# Fitting a nanobody to an acidic helix of ParE

A phenylalanine sits among aspartates and glutamates on one helix of the ParE toxin from an unclassified Butyrivibrio, a greasy ring on a negatively charged surface. That surface is the target here, and the binder is a nanobody. All structures and binding outcomes below are computed, not measured.

Target sequence, possibly one domain of the protein: MNVFEVKATTQAEEQIREIAYHISVTLQAPDAAAAMLDDLDEAFETISKNPERQFLVEEEPWHSEGVRKIKVKNYLVYFWIDIEHAAVQVTGVCYAKRDQKKFLSKMDLH

Starting nanobody, numbered sequentially along the chain: QVQLVESGGGLVQPGGSLRLSCVASGFVSGGGNSNWFRQAPGKEREFVAGVYYLVGLTYYADSVKGRFTVSRDDAKNTVYLQMNSLKPEDTGVYYCKRRFEGVPSSLWGQGTQVTVSS

Modelled complex:
Amino acid sequence: MNVFEVKATTQAEEQIREIAYHISVTLQAPDAAAAMLDDLDEAFETISKNPERQFLVEEEPWHSEGVRKIKVKNYLVYFWIDIEHAAVQVTGVCYAKRDQKKFLSKMDLH
Amino acid sequence: QVQLVESGGGLVQPGGSLRLSCVASGFVSGGGNSNWFRQAPGKEREFVAGVYYLVGLTYYADSVKGRFTVSRDDAKNTVYLQMNSLKPEDTGVYYCKRRFEGVPSSLWGQGTQVTVSS
């Protein structure tokens, strides 16, 4: 079984931190933040093992760039597969109800 | 099979300190979200602190922020909870909950008793 290392761009890491901070501090629900991080870990395990099974983003240029997405409860995780380095590069984490086209337009791939 | 064992609990006076350990036994691969919870008699189990190693994030319940520090030692498969300035309301059974790669769900330890009393 091929296992890809899960990496995150600086932007994606900050998005994870911001979401966790918002839930734990702003919403005063640190237990919900812990649950959300558990859900992300499950998704990261999935894309580590079967990254090609996740749908490509339909919009260009992300489709041609090989950007894929996985839904995690109320969140979307965007990533692409770095075959050369046996890694999955997570490029974005956001609420699924957010305007995805706008989110993608600001997403860093590296 | 992977099991979690908490240790380091005990009886301490208000203002004292304790350091809890959560050691994973058996084969473990990778790391993820690791949390401490506590349960006082007659109350529901509540979140205390967590560490999420992918992005180097620690997070805390408001009631313990500034007094407790969560950390980990990957070489020993251990997560720690340093508890300072303990108060009677910190009394309870402390549980660790940890997620490991390749394990279908989060694992819970059996708990360690912390009693803060004069």

At the outset, the nanobody's Asn33 in CDR1 and Tyr52 in CDR2 lie against the target's Leu37 and hydrogen-bond to Asp41. Its Lys97 and Arg99 in CDR3 form salt bridges with the target's Asp38 and Glu45, respectively. Each mutant is compared with the parent, meaning the best design so far. Replacements are always in the nanobody.

## 1. What does V55L do in CDR2?

V55L is predicted to weaken binding. The parent's Val55 rests against the target's Glu13, Ile16 and Arg17, with a backbone hydrogen bond to Arg17. Leucine is longer and may fit this spot poorly, but the mutant has no reliable placement on the target to confirm that.

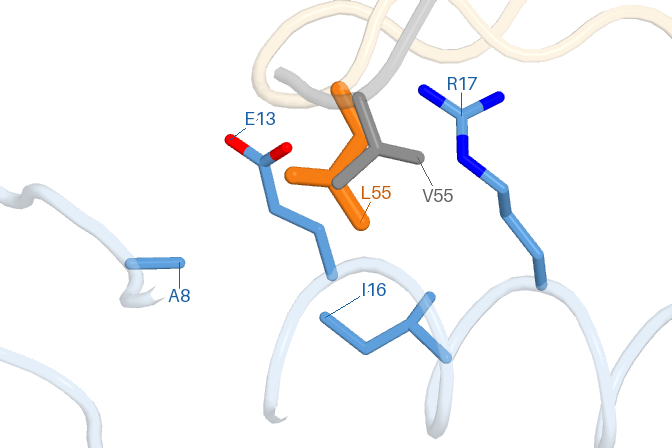
V55L overlaid on the parent complex near the target's Glu13, Ile16 and Arg17, with the old side chain gray, the new one orange and target residues blue. Dashes in these pictures mark polar contacts in a single prediction; the text goes by what most predictions agree on, which may be fewer bonds.

## 2. How does Y53R fare?

Predicted affinity increases with Y53R, and this mutant becomes the parent. Neither tyrosine nor arginine at this CDR2 position keeps a steady hold on the target, so contacts do not explain the gain. Longer-range attraction to the acidic helix is one possibility.

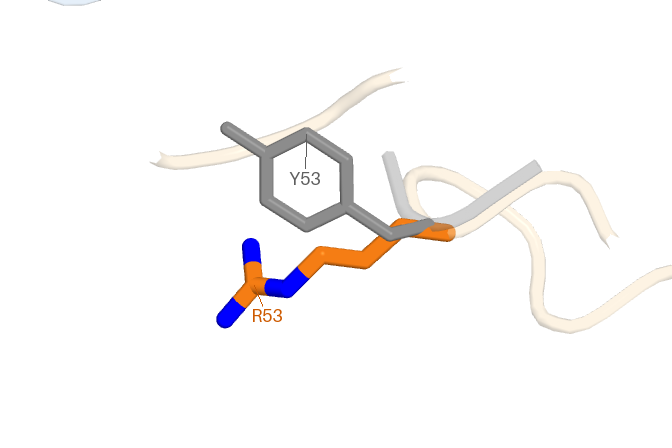
Y53R, with no target residue close enough to be drawn.

## 3. What happens with N33K+Y52M+S106K?

N33K+Y52M+S106K is predicted to weaken binding. Lys33 still touches the target's Leu37, Asp38 and Asp41, but lacks asparagine's hydrogen bonds to Ala34, Asp38 and Asp41. Met52 trades Ile16 for Phe44 and loses tyrosine's hydrogen bond to Asp41. In CDR3, Ser106 grazes Asp38, while Lys106 finds no steady partner.

The nanobody shifts, giving its Arg53 a salt bridge to Glu45 but lifting framework Phe47 off the target's Pro30, Asp31 and Ala34. The lost bonds may matter, though no single replacement can be blamed.

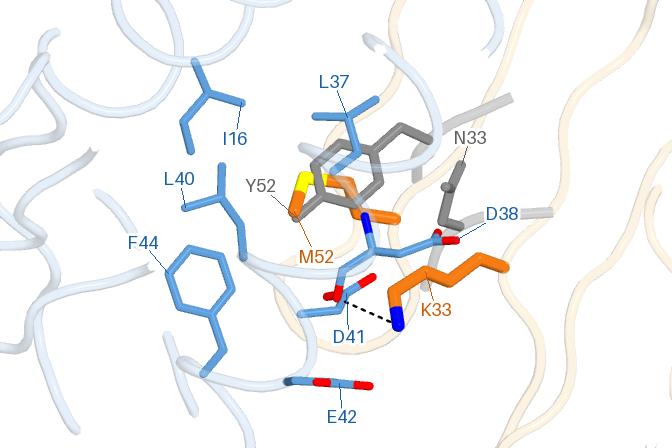
Y52M and N33K beside the target's Leu37, Asp38, Asp41 and Phe44.

## 4. Where does Y52R+R99Y+S106T lead?

Predicted affinity decreases sharply with Y52R+R99Y+S106T, and no dependable complex emerges. In the parent, Tyr52 lies against the target's Ile16, Leu37 and Asp41, while Arg99 pairs with Glu45. The mutant removes both that ring and that charge and also enlarges the peripheral Ser106, so the cause is unresolved.

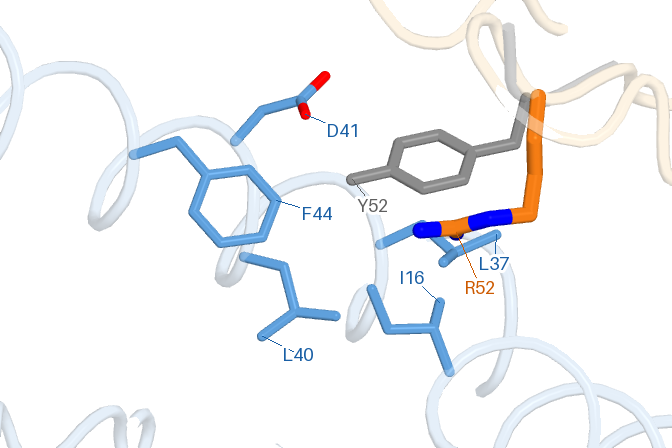
Y52R overlaid on the parent complex, near the target's Ile16, Leu37 and Asp41.

## 5. What does V55L do alongside Arg53?

On this parent too, V55L is predicted to weaken binding. The nanobody shifts, and Leu55 meets the target's Val6, Lys7, Ala8 and Phe44 instead of valine's partners Glu13, Ile16 and Arg17. The backbone bond to Arg17 goes, and the nanobody's Phe47 and Tyr59 both leave Ala34. The new contacts apparently fail to repay those losses.

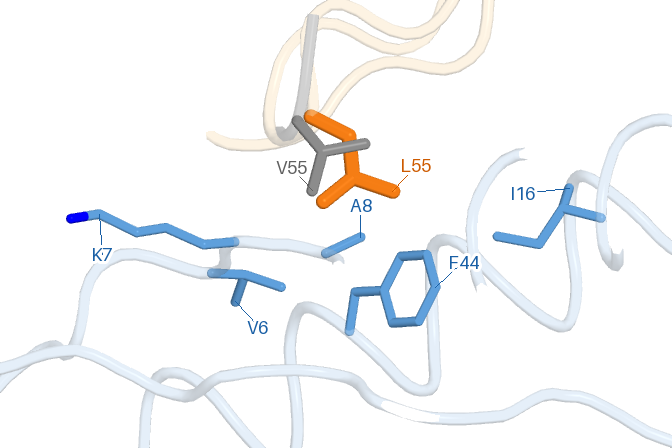
V55L near the target's Val6, Lys7, Ala8 and Phe44, with the parent overlaid on the mutant complex.

## 6. What about L54F?

L54F lowers predicted affinity. Leu54 in CDR2 leans on the target's Phe44, and phenylalanine keeps that contact while reaching Val6. However, the nanobody's Arg99 loses its salt bridge to Glu45, which may outweigh the added nonpolar contact.

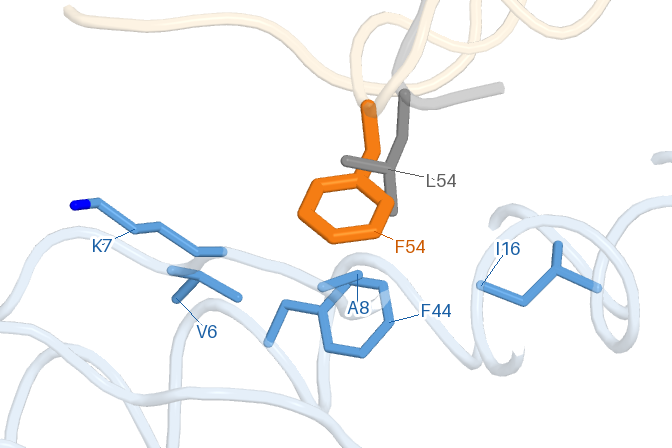
L54F beside the target's Val6 and Phe44.

## 7. What does Y52R do alone?

Y52R is predicted to weaken binding greatly, leaving no credible bound arrangement. Arginine might seem a natural partner for the target's Asp41, but Tyr52 already hydrogen-bonds there and also covers Ile16 and Leu37. A charged group probably suits those nonpolar neighbors poorly. This replacement alone could account for the large loss in mutant 4.

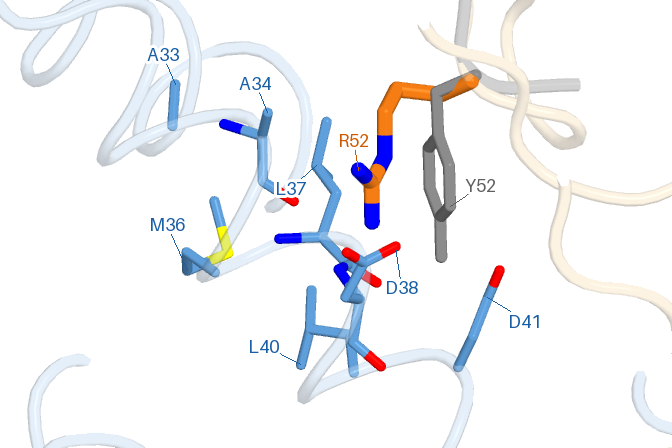
Y52R overlaid on the parent complex, near the target's Leu37, Asp38 and Asp41.

## 8. How does the nanobody respond to L57G?

Predicted affinity decreases steeply with L57G, and the complex cannot be placed with confidence. Leu57 only brushes the target's Ala20 and Leu37, too little to explain such a drop. Glycine removes the side chain and frees the backbone, so it may unsettle the shape of CDR2.

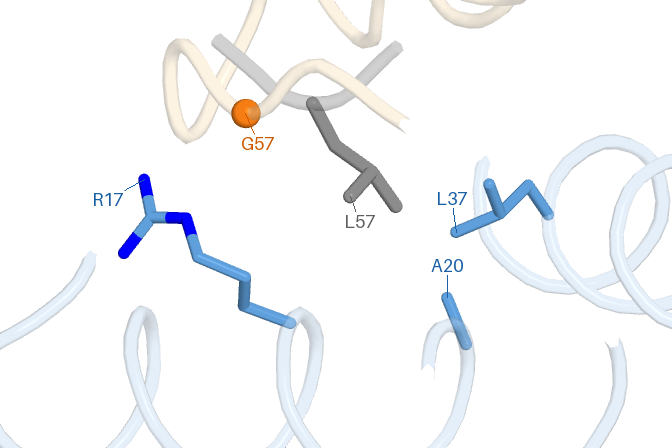
L57G near the target's Arg17, Ala20 and Leu37.

## 9. What comes of N33F+R99P+S106D?

N33F+R99P+S106D is predicted to weaken binding severely, with no trustworthy complex to inspect. Phenylalanine cannot reproduce Asn33's side-chain hydrogen bonds, proline cannot replace Arg99's salt bridge to the target's Glu45, and Asp106 puts negative charge where serine skims the target's Asp38. Any of these could contribute.

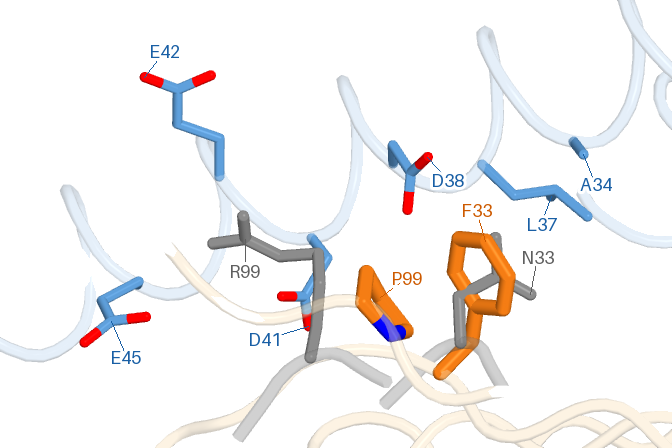
N33F and R99P near the target's Leu37, Asp38, Asp41 and Glu45.

## 10. What does S29Y+L54F+V55L do?

S29Y+L54F+V55L is predicted to strengthen binding greatly, and it becomes the parent. The nanobody settles into a new position. Phe54 lies against the target's Asp41, Phe44 and Glu45, where leucine touched only Phe44. Residue 55 leaves Glu13, Ile16 and Arg17 for Leu37, Leu40, Asp41 and Phe44. Both residues hydrogen-bond to Asp41 through the backbone.

Elsewhere, the nanobody's Asn35 gains a hydrogen bond to Asp38 and its Phe47 a backbone bond to Asp31, while Asn33 lets go of Ala34 and Leu37. Position 29 in CDR1 makes no steady contact before or after.

L54F and V55L each lowered predicted affinity on this same parent, so they may fit well only together, in the shifted arrangement. An indirect role for Tyr29 cannot be excluded.

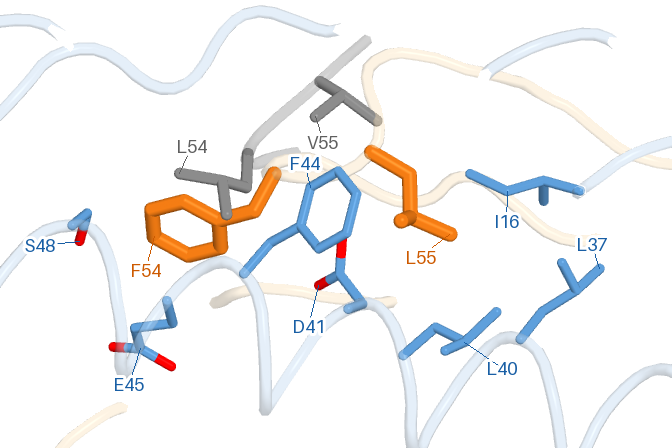
V55L and L54F near the target's Leu37, Leu40, Asp41 and Phe44, with the parent overlaid on the mutant complex.

## 11. How does N33R+Y52H+T58V fare?

Predicted affinity decreases sharply with N33R+Y52H+T58V, and the nanobody finds no convincing seat. In the parent, Asn33 hydrogen-bonds to the target's Asp38, Tyr52 spans Leu37, Asp38 and Asp41, and Thr58 in CDR2 just reaches Arg17. Arginine may be too long and histidine too small, but their effects cannot be separated from valine's.

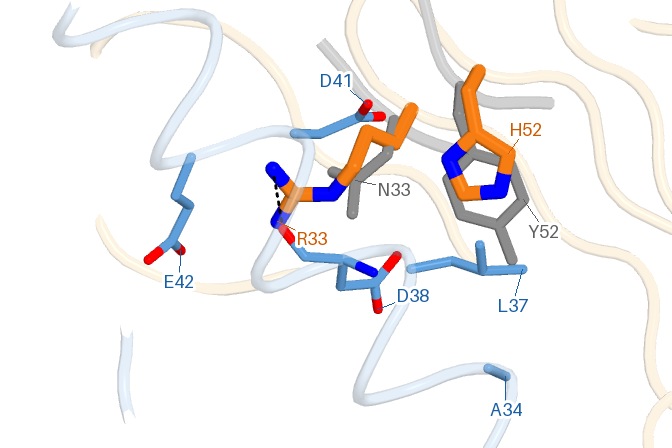
N33R and Y52H near the target's Leu37, Asp38 and Asp41.

## 12. What does E101W do in CDR3?

E101W is predicted to weaken binding. Glu101 sits near the like-charged Glu45 of the target but forms a salt bridge with Lys49. Tryptophan gives up both, instead hydrogen-bonding to Asp41 and touching Phe44, Glu45 and Ser48.

The nanobody shifts and, despite some new contacts, loses the bonds from its Asn35 to Asp38 and from its Phe47 to Asp31. The large ring seems to gain locally at a cost to the wider interface.

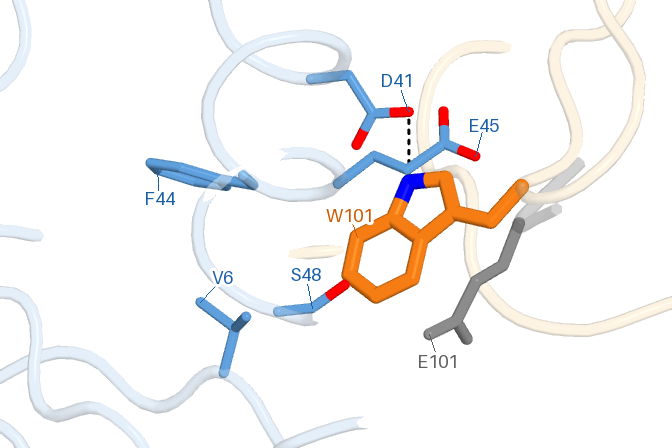
E101W near the target's Asp41, Phe44, Glu45 and Ser48, with the parent overlaid on the mutant complex.

## 13. What happens with G31S+F54Y+V103L?

Predicted affinity is essentially unchanged by G31S+F54Y+V103L, and the parent stays. Tyr54 keeps phenylalanine's contacts with the target's Asp41, Phe44 and Glu45, including the backbone bond, which suggests that either ring serves. Positions 31 in CDR1 and 103 in CDR3 have no steady partners before or after. The nanobody's Arg99 loses a salt bridge to Asp41 without an evident net cost.

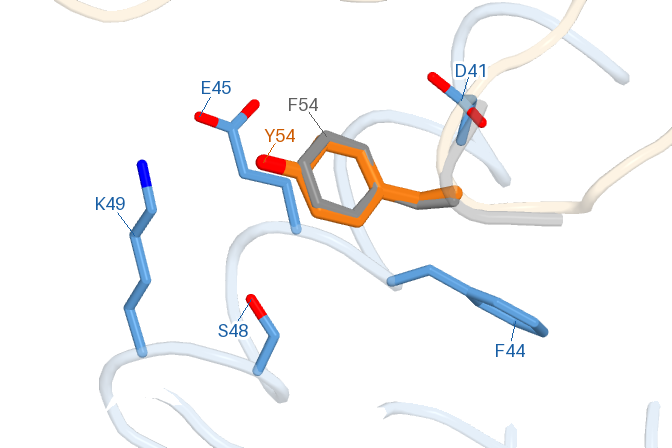
F54Y beside the target's Asp41, Phe44 and Glu45.

## 14. Where does N35Y lead?

N35Y is predicted to weaken binding substantially. Like Asn35 in CDR1, tyrosine hydrogen-bonds to the target's Asp38, and it adds contact with Leu37 and a bond to the backbone of Ala34. Yet the nanobody's Phe47 loses both Ala34 and its bond to Asp31, and Asn33 rearranges. The bulkier side chain may crowd out its neighbors.

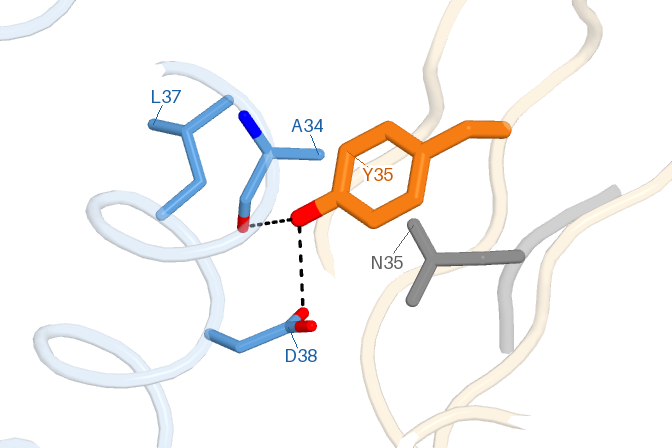
N35Y beside the target's Ala34, Leu37 and Asp38.

## 15. What comes of Y52P+F54D+E101Y?

Y52P+F54D+E101Y brings a large decrease in predicted affinity and no reliable complex. Proline removes the ring covering the target's Leu37, aspartate puts negative charge where Phe54 meets Asp41 and Glu45, and tyrosine cannot keep Glu101's salt bridge to Lys49. All are plausible costs, and none is isolated.

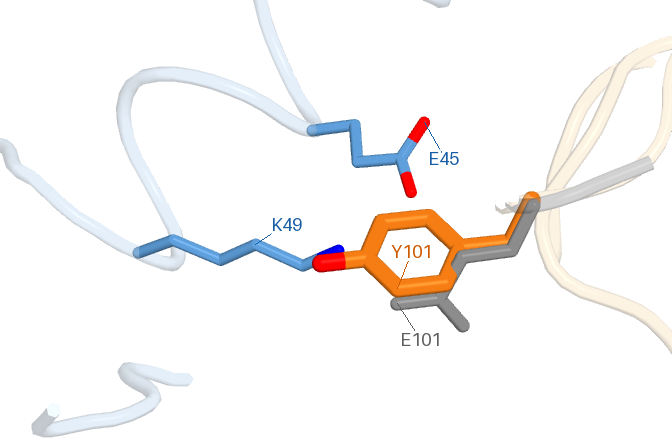
E101Y overlaid on the parent complex, near the target's Glu45 and Lys49.

## 16. What does F54S do?

F54S is predicted to weaken binding drastically, and the bound arrangement becomes uncertain. Serine could in principle keep the backbone bond to the target's Asp41, but it is too small to cover Phe44 and Glu45. Together with the tolerance for tyrosine, this suggests that the current arrangement depends on a bulky side chain here.

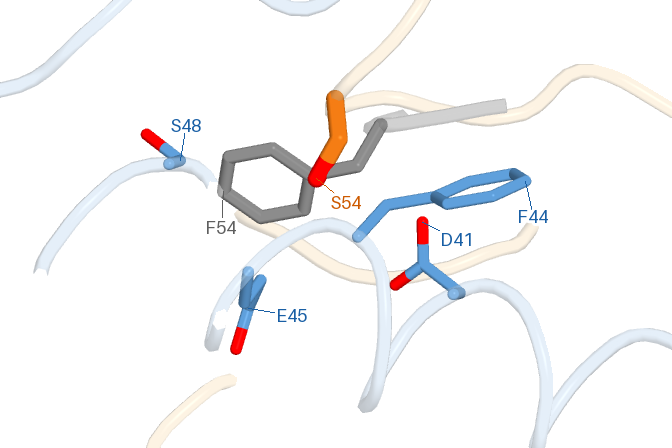
F54S near the target's Asp41, Phe44, Glu45 and Ser48.

## What does this target want from a binder?

The best design is mutant 10, which carries Y53R+S29Y+L54F+V55L and has a much higher predicted affinity than the starting nanobody.

Final sequence: QVQLVESGGGLVQPGGSLRLSCVASGFVYGGGNSNWFRQAPGKEREFVAGVYRFLGLTYYADSVKGRFTVSRDDAKNTVYLQMNSLKPEDTGVYYCKRRFEGVPSSLWGQGTQVTVSS

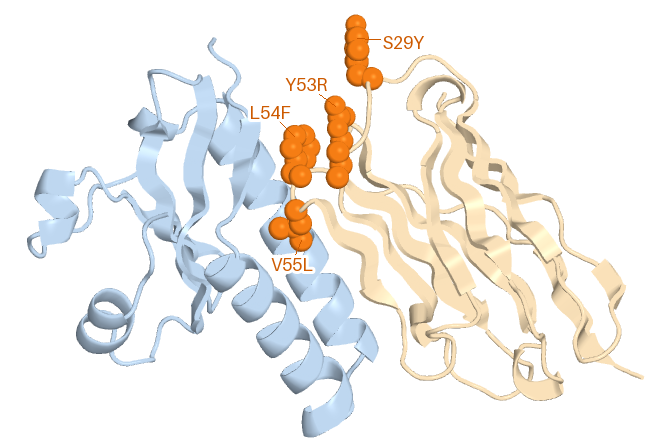
The final complex, with the target pale blue, the nanobody pale orange and side chains that differ from the start shown as orange spheres.

The predictions favor a CDR2 that covers the target's Leu37, Leu40 and Phe44 while backbone groups at nanobody positions 53 to 55 hydrogen-bond to Asp41. That means tyrosine at 52, phenylalanine or tyrosine at 54 and leucine at 55, with the gain at 54 and 55 appearing only in combination. Arg53 and Leu57 are also favored, for less clear reasons.

Around this core, the modelled interface uses compact hydrogen-bonding side chains, Asn33 and Asn35, against the target's Asp38. The nanobody's Arg99 pairs with Asp41 and Glu45, and its Glu101 with Lys49. Its Phe47 rests on Asp31 and Ala34, and its Tyr59 hydrogen-bonds to Ala20 and Ser24.

The predictions argue against arginine at nanobody position 52, serine at 54, glycine at 57 and large rings at 35 or 101. Positive charge is no general answer to this acidic surface, and extra contacts at one position can be a poor trade when they displace the rest of the interface.